# A nanobody against a CUB domain-containing protein

The surface that this nanobody covered was a patch of strands and adjoining loops on a CUB domain-containing protein, with hydrophobic side chains lying beside a more polar stretch. The binder, a single antibody domain of 118 residues, met it with its CDR2 and CDR3 loops and part of its framework. All structures and binding effects described here were computed, not observed in an experiment.

Target sequence: MSVFSIGSEFCFRNFTSPSGVIESPGFPDKYPHNLECSYIIITPPHMDVTLTFLTFDLENDPLLSGEGDCKYDWLDVWDGLPQVGPLIGRYCGTKIPPEIKSSSGLLSLSFHTDMAVAKDGFSARYNMTHKEVSDSK

Starting binder sequence: QVQLVESGGGLVQPGGSLRLSCAASGFILSLYDVNWYRQVPGQGLEWVTSIDKDGDTYYADSVKGRFTVSRDNPKSTVSLQMNSLKPEDTGVYYCVAVNFDVQGDVHWGQGTQVTVSS

A model of the two together, with the target as the first chain:
């Protein structure tokens, strides 16, 4: 919740609807350079959230082969707040990230881009569904 | 000016109690659900408890029976009574006000430190 990087184009969005679409800036066109964007999905306590990527194309060094081994642009997904919650994964390149589920009440995405080549970006849908365990209030 | 401010944190011995307060100014808190999260050292952020705008309460299993959340809409506050505190309850507690009727209508608190020394 602290100040993000100064000197980059900063963007911040909260998502609180039962479903929605999260897209890179400019989607379906190429995303801008030098971005630091955060997207925070806040769910009611009786709900889970599922995040499903529809498209994904972020620049990476073709010589890097490790999963999560991102050099230029990346999308981090956190079970919680950016830089605070556990990192679920760091994604780049063209492989669509796996479906992500969270029950913690917060799911966030951090999108980083550098000065280099931009790609088509990402589009993801999230849906909130009622938790199955409800025998205590 | 719009703000949401936590208070009431501090140092307490195991088995002790603290009462946290979450106070709103510049917006109508009665339209909002209020969530409490905590940042545990070396771990991520975890949901603790919620009270919705209708007054219904929800608790994480780890705090159920020990914590009680309540709201006082005329005073624009939400309170979290924490009893039987354990070292595992140590962390920074944040309140967050969410109006689920308006996409993106969210106010974040700055956090208050709770330390339970063993």
């Amino acid at each position: 919740m602290s100040v993000f990087s100064i000197g980059s184009e900063f963007c911040f969005r909260n998502f609180t609807s039962p479903s929605g679409v999260i897209e890179s800036p400019g989607f379906p066109d190429k995303y801008p350079h030098n971005l630091e964007c955060s997207y925070i999905i806040i769910t009611p306590p009786h709900m889970d959230v599922t995040l499903t990527f529809l498209t994904f194309d972020l620049e990476n060094d073709p010589l890097l082969s490790g999963e999560g081994d991102c050099k230029y642009d990346w999308l981090d997904v956190w079970d919680g707040l950016p830089q605070v919650g556990p990192l679920i994964g760091r994604y780049c390149g063209t492989k669509i990230p796996p479906e992500i589920k969270s029950s913690s009440g917060l799911l966030s995405l951090s999108f980083h881009t550098d000065m280099a080549v931009a790609k088509d970006g990402f589009s993801a849908r999230y849906n909130m569904t009622h938790k199955e365990v409800s025998d205590s209030k | 000016q719009v703000q949401l401010v936590e208070s009431g944190g501090g140092l307490v011995q195991p088995g002790g109690s603290l009462r946290l307060s979450c106070a709103a100014s510049g917006f109508i808190l009665s339209l909002y659900d209020v969530n409490w999260y905590r940042q545990v050292p070396g771990q991520g952020l975890e949901w603790v408890t919620s009270i919705d705008k209708d007054g219904d309460t929800y608790y994480a299993d780890s705090v159920k029976g020990r914590f009680t959340v309540s709201r006082d809409n005329p005073k624009s506050t939400v309170s979290l009574q924490m009893n039987s505190l354990k070292p595992e309850d140590t962390g920074v507690y944040y309140c967050v006000a969410v109006n689920f009727d308006v996409q993106g209508d969210v106010h974040w608190g700055q956090g208050t430190q709770v330390t339970v020394s063993s």

Residues are numbered sequentially along each chain, not by an antibody scheme. Each mutant was made from the baseline, the top design at that point, and compared with it.

1. V106A shortened a CDR3 valine that lay against the target's Asn14 and Ile42. The prediction was that this mutant likely bound more tightly than the starting design, and it became the baseline. The alanine still touched Asn14 but no longer reached Ile42. Nearby, the backbones of the binder's Asn99 and Val102 gained hydrogen bonds to target Thr16, while binder Gln103 traded some of its bonding to Asn14 and Thr16 for closer contact with Ser17. The smaller side chain probably let the loop settle better around Thr16.

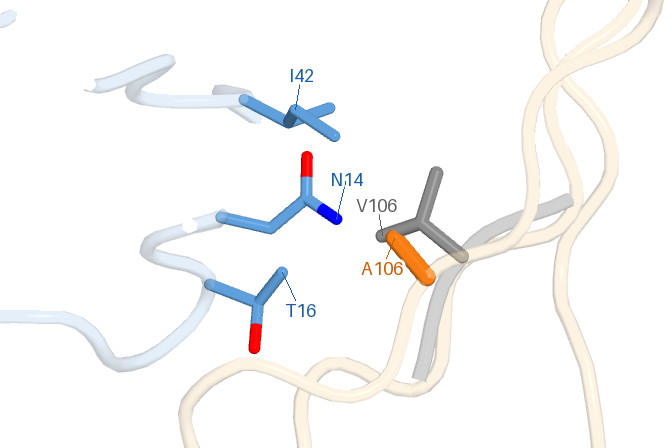
Close-up of V106A with target Asn14, Thr16 and Ile42, showing the old side chain in gray, the new one in orange and the target's residues in blue. Throughout, dashed lines are the polar contacts of just the one model drawn; a bond that most other predictions lack is treated as absent in the text.

2. A106T put a branched, polar side chain in place of the new alanine, which touched only the target's Asn14. What it produced, in the model, was much weaker binding, so alanine stayed. Threonine hydrogen-bonded to Asn14 and restored the contact with Ile42, but the backbone bonds from binder Asn99 and Val102 to Thr16 disappeared. Valine and threonine both branch close to the main chain, and both lacked those bonds, suggesting that bulk here held the loop in a poorer position.

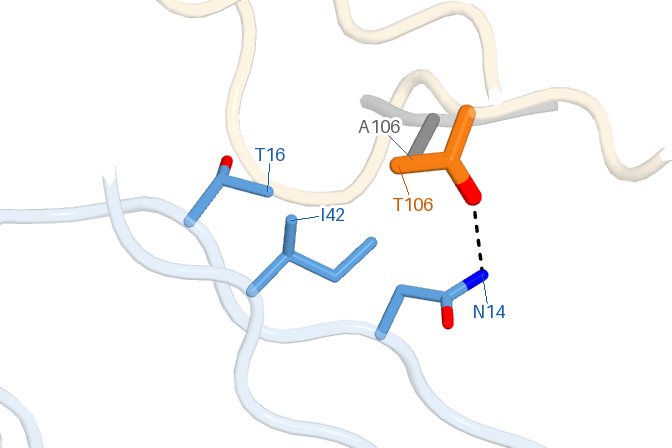
Close-up of A106T with target Asn14, Thr16 and Ile42.

3. G104P replaced a CDR3 glycine whose backbone hydrogen-bonded to the target's Thr16. By the calculation, it may have rendered the binder far less potent than the baseline, and it was dropped. Proline made no lasting contact with the target, and binder Val102 and Gln103 also lost hydrogen bonds along Thr16 and Ser17. Proline has no backbone NH to donate and restricts the angles of the chain, either of which could have upset this stretch.

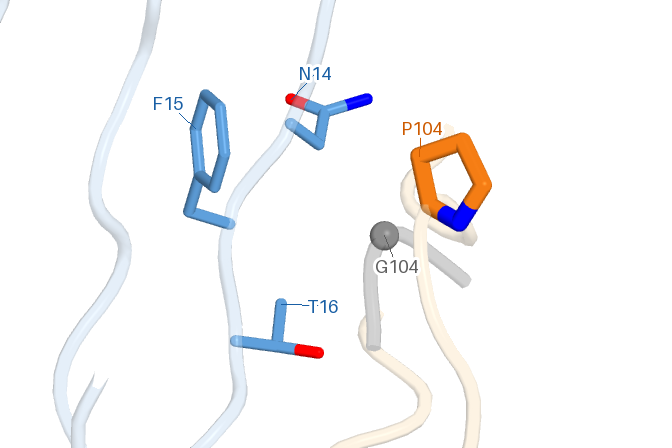
Close-up of G104P with target Asn14, Phe15 and Thr16.

4. G104A added just a methyl group to the same glycine, with its backbone bond to target Thr16. This mutant lost a great deal of predicted affinity and was not kept. Alanine preserved that bond, but binder Asn99 lost its own to Thr16, and Gln103 let go of both Phe15 and the Thr16 backbone. Glycine can adopt backbone angles that are costly for other residues, so even a methyl may have strained the loop.

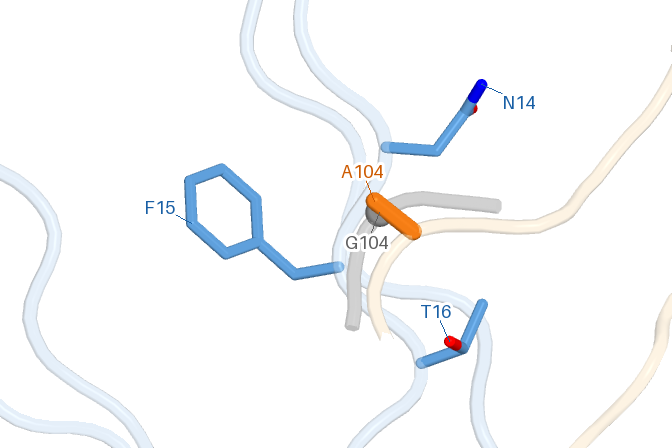
Close-up of G104A with target Asn14, Phe15 and Thr16.

5. Q103E exchanged an amide for an acid in CDR3. The glutamine had rested against the target's Phe15 and Ser17 and hydrogen-bonded to the backbones of Thr16 and Ser17, as well as to the Ser17 and Tyr126 side chains. The mutant was computed to be far looser than the baseline and was set aside. Glutamate still bonded to Thr16 and Ser17 but lost Phe15 and Tyr126, and binder Asn99 lost its bond to Thr16. The shapes are nearly identical, so the likely costs were giving up the amide's hydrogen-bond donor and partly burying a charge.

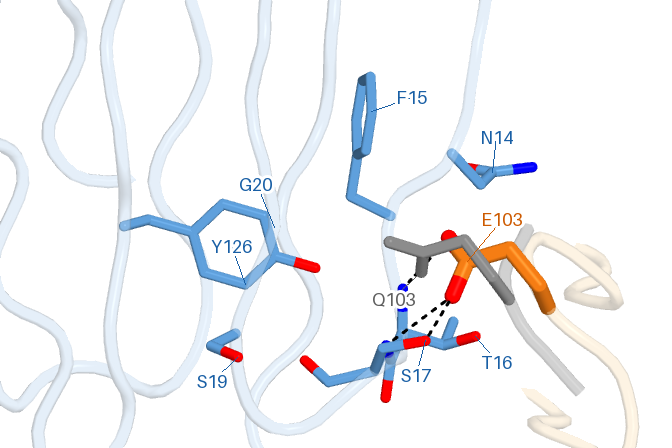
Close-up of Q103E with target Phe15, Thr16, Ser17 and Tyr126.

6. F100Y added a hydroxyl to a CDR3 ring that lay across the target's Thr16, Ile42, Thr43 and Pro44. The predicted result was tighter binding, and the baseline now carried V106A/F100Y. Tyrosine stayed against Thr16, Thr43 and Pro44 but no longer met Ile42, and binder Leu45 lost contact with target Leu106. No new hydrogen bond appeared, so the contacts did not explain the gain. A hydroxyl might simply suit a ring edge exposed to water.

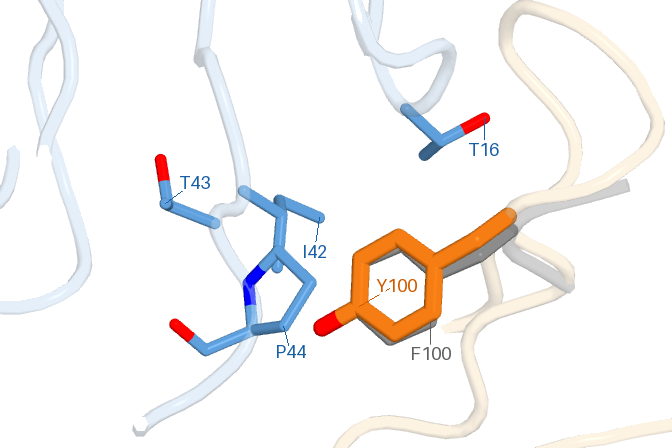
Close-up of F100Y with target Thr16, Ile42, Thr43 and Pro44.

7. N35I made a CDR1 position hydrophobic, where the asparagine had only grazed the target's Ile42. The model suggested that it left the binder less potent than the baseline, so asparagine was retained. Isoleucine came no closer to a real contact with Ile42. Nothing at the interface accounted for the loss, which may have arisen within the nanobody itself.

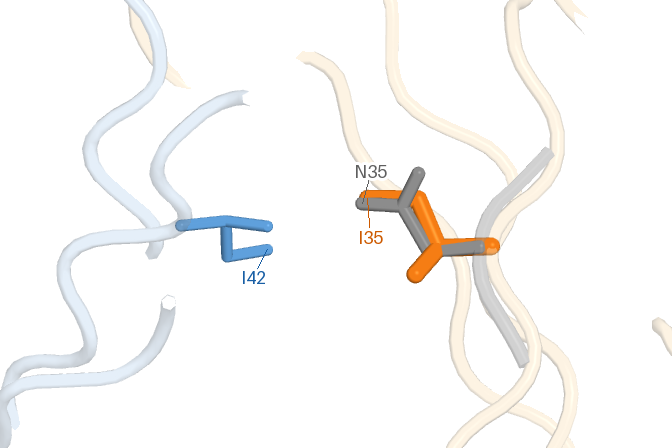
Close-up of N35I with target Ile42.

8. Q103V put a short, nonpolar side chain in place of the glutamine that touched target Phe15 and bonded to Thr16, Ser17 and Tyr126. The mutant's computed affinity fell sharply, and it was discarded. Valine merely brushed Thr16 and Ser17. Binder Asn99 and Val102 lost their bonds to Thr16, and Tyr100 left Thr43. Valine's side chain cannot form hydrogen bonds, and the wider losses suggested that the glutamine had been anchoring the loop.

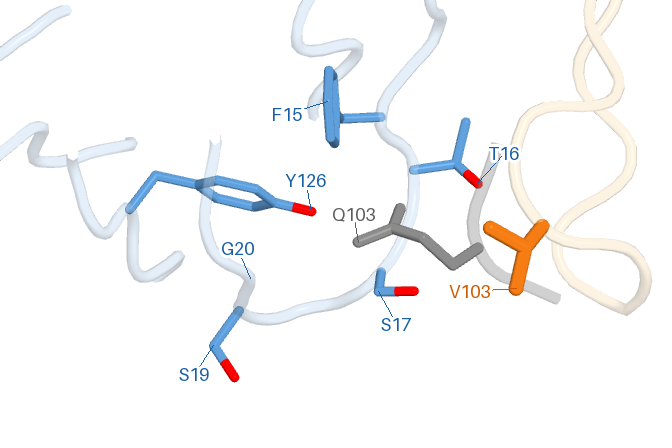
Close-up of Q103V with target Phe15, Thr16, Ser17 and Tyr126.

9. Q103H placed a polar ring where the glutamine had met the target's Phe15, Thr16, Ser17 and Tyr126. The calculation made this mutant much looser than the baseline, which stood unchanged. Histidine kept the contact with Phe15 and still hydrogen-bonded to Ser17, but not to Tyr126 or the Thr16 backbone, and binder Asn99 again lost its bond. Polarity alone was apparently not enough: a rigid ring probably could not place its donor and acceptor where the flexible amide did.

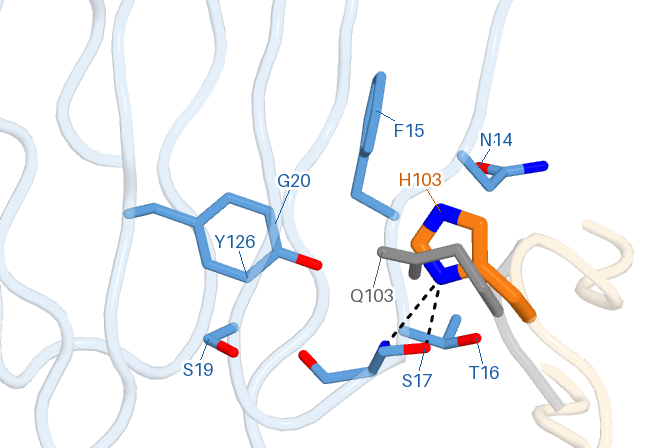
Close-up of Q103H with target Phe15, Thr16, Ser17 and Tyr126.

10. Q103I swapped the same glutamine, with its bonds to target Thr16, Ser17 and Tyr126, for a branched hydrocarbon. What it yielded was far weaker predicted binding, and glutamine remained. Like valine, isoleucine only skimmed Thr16 and Ser17, with the same losses at binder Asn99, Tyr100 and Val102. The nanobody also moved on the target, bringing its Tyr37 against target Gly105 and its Leu45 against Gly80. Extra hydrophobic bulk evidently did not replace the amide's hydrogen bonds.

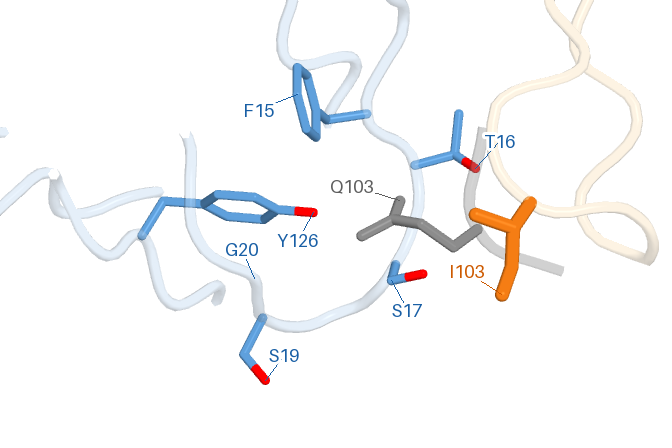
Close-up of Q103I with target Phe15, Thr16, Ser17 and Tyr126.

11. S50G removed a small CDR2 side chain that sat against the target's Pro45. In the model, this appeared to make the binder much less potent than the baseline, and it was not carried forward. Glycine had no persistent contact, binder Tyr58 also left Pro45, and Asn99 lost its bond to Thr16. The nanobody settled differently, with its Leu45 moving from target Leu81 to Gly80 and Leu106. The serine may have helped to seat Pro45 and thereby set the orientation of the whole binder.

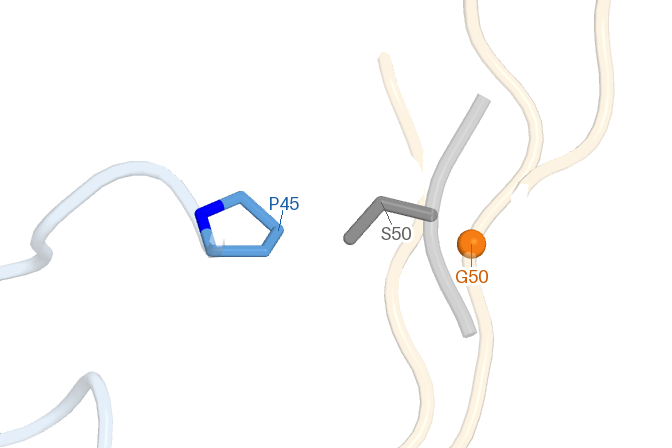
Close-up of S50G with target Pro45.

12. Y58F took the hydroxyl off a CDR2 tyrosine that also touched the target's Pro45. The mutant kept about the same predicted affinity, and the baseline retained its tyrosine. Phenylalanine lay against Pro45 just as before. Aromatic faces pair well with proline rings, and the hydroxyl seemed to add little to that contact.

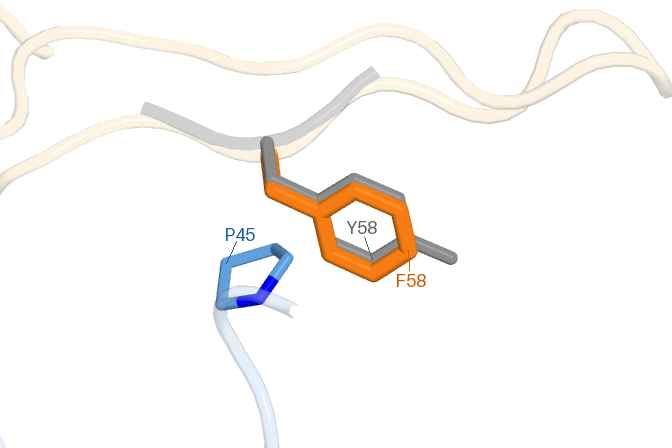
Close-up of Y58F with target Pro45.

13. G104R introduced a long, positively charged side chain at the glycine whose backbone bonded to target Thr16. The prediction was that it likely bound more loosely than the baseline, so it was dropped. Arginine kept the bond and lay along the target's Arg13, Asn14 and Phe15, but it brought its charge close to that of Arg13. Binder Gln103 lost Phe15 and some of its bonding to Thr16 and Ser17. As with alanine and proline, replacing the glycine seemed to unsettle its neighbour, although arginine cost less, perhaps because its added contacts partly compensated.

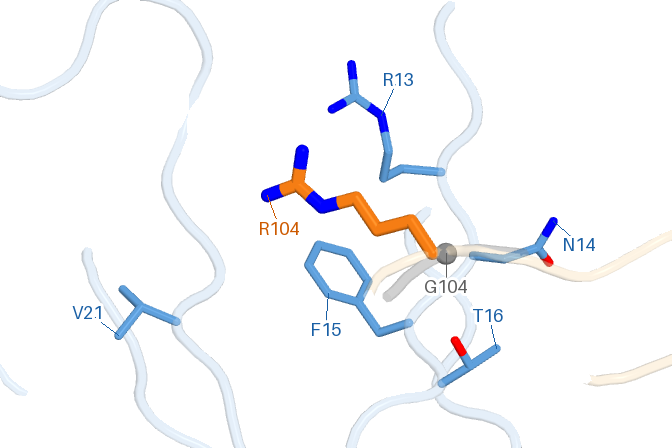
Close-up of G104R with target Arg13, Asn14, Phe15 and Thr16.

14. V98L lengthened a CDR3 side chain that touched both Thr16 and Ile42 of the target. The computed effect was much weaker binding, and valine stayed. Leucine held on to Ile42 but lost Thr16, with no other contacts changing. It branches further from the backbone than valine does and may have fitted this space poorly, though the contacts only partly explained so large a drop.

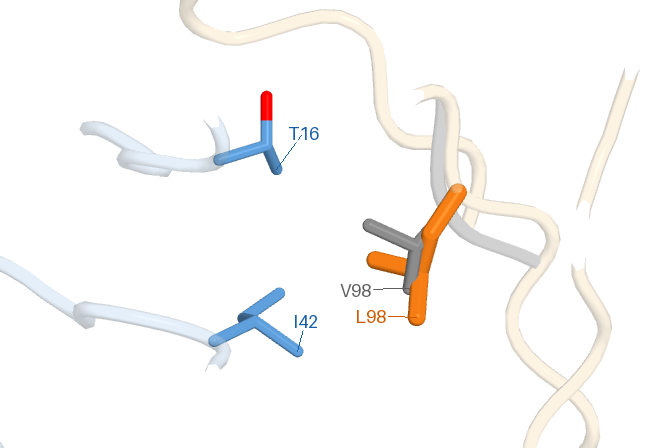
Close-up of V98L with target Thr16 and Ile42.

15. G104L put a bulky, uncharged side chain on the glycine that bonded to target Thr16. The model indicated a binder far less potent than the baseline, and glycine was kept. Leucine preserved the backbone bond and touched Phe15, while binder Gln103 lost Phe15 and some of its bonding to Thr16 and Ser17, just as with arginine. Every replacement at this position broke the bond from Gln103 to the Thr16 backbone, suggesting that the loop needed glycine to position that glutamine.

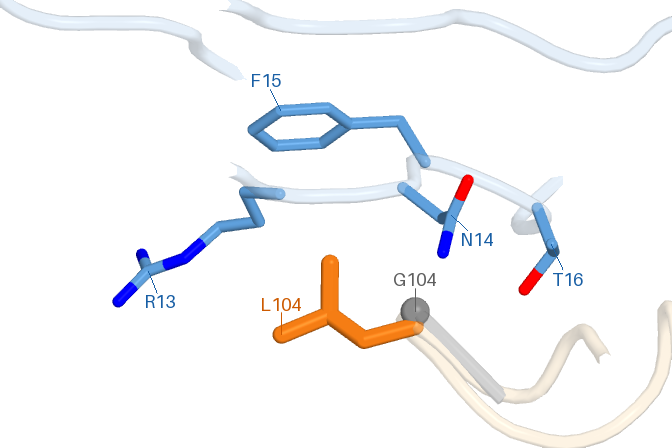
Close-up of G104L with target Arg13, Asn14, Phe15 and Thr16.

The best design overall was V106A/F100Y, which had a confidently modelled interface and was predicted to bind far better than the starting nanobody.

Final binder sequence: QVQLVESGGGLVQPGGSLRLSCAASGFILSLYDVNWYRQVPGQGLEWVTSIDKDGDTYYADSVKGRFTVSRDNPKSTVSLQMNSLKPEDTGVYYCVAVNYDVQGDAHWGQGTQVTVSS

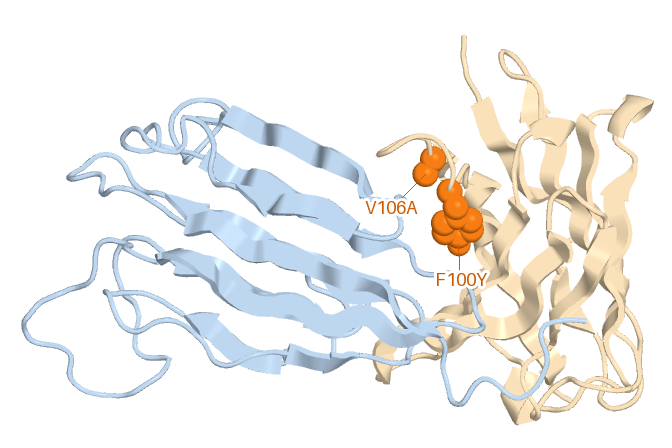
The whole final complex, with the target in pale blue, the binder in pale orange and the side chains changed by V106A/F100Y as orange spheres.

The predictions favored a binder whose CDR3 fitted closely along target residues Asn14 to Ser17, with the backbones of Asn99, Val102 and Gly104 hydrogen-bonding to Thr16. That fit called for glutamine's neutral amide at binder position 103, reaching Ser17 and Tyr126, along with glycine at 104, a small alanine at 106 and a compact valine at 98. Tyrosine was preferred to phenylalanine at 100, over the target's Thr43 and Pro44. Around target Pro45, the models favored serine over glycine at binder position 50 and accepted either tyrosine or phenylalanine at 58. The framework's Tyr37, Gln39, Leu45, Trp47 and Trp108 covered the target's hydrophobic Ile42, Pro45, Leu81, Val84 and Leu106, although substitutions there went untested. The changes to avoid were replacing Gln103 or Gly104, adding bulk at 98 or 106, removing the side chain at 50 and putting isoleucine at 35. Extra contacts at a substituted residue did not pay, in these predictions, when they came at the expense of the hydrogen bonds around the target's Thr16.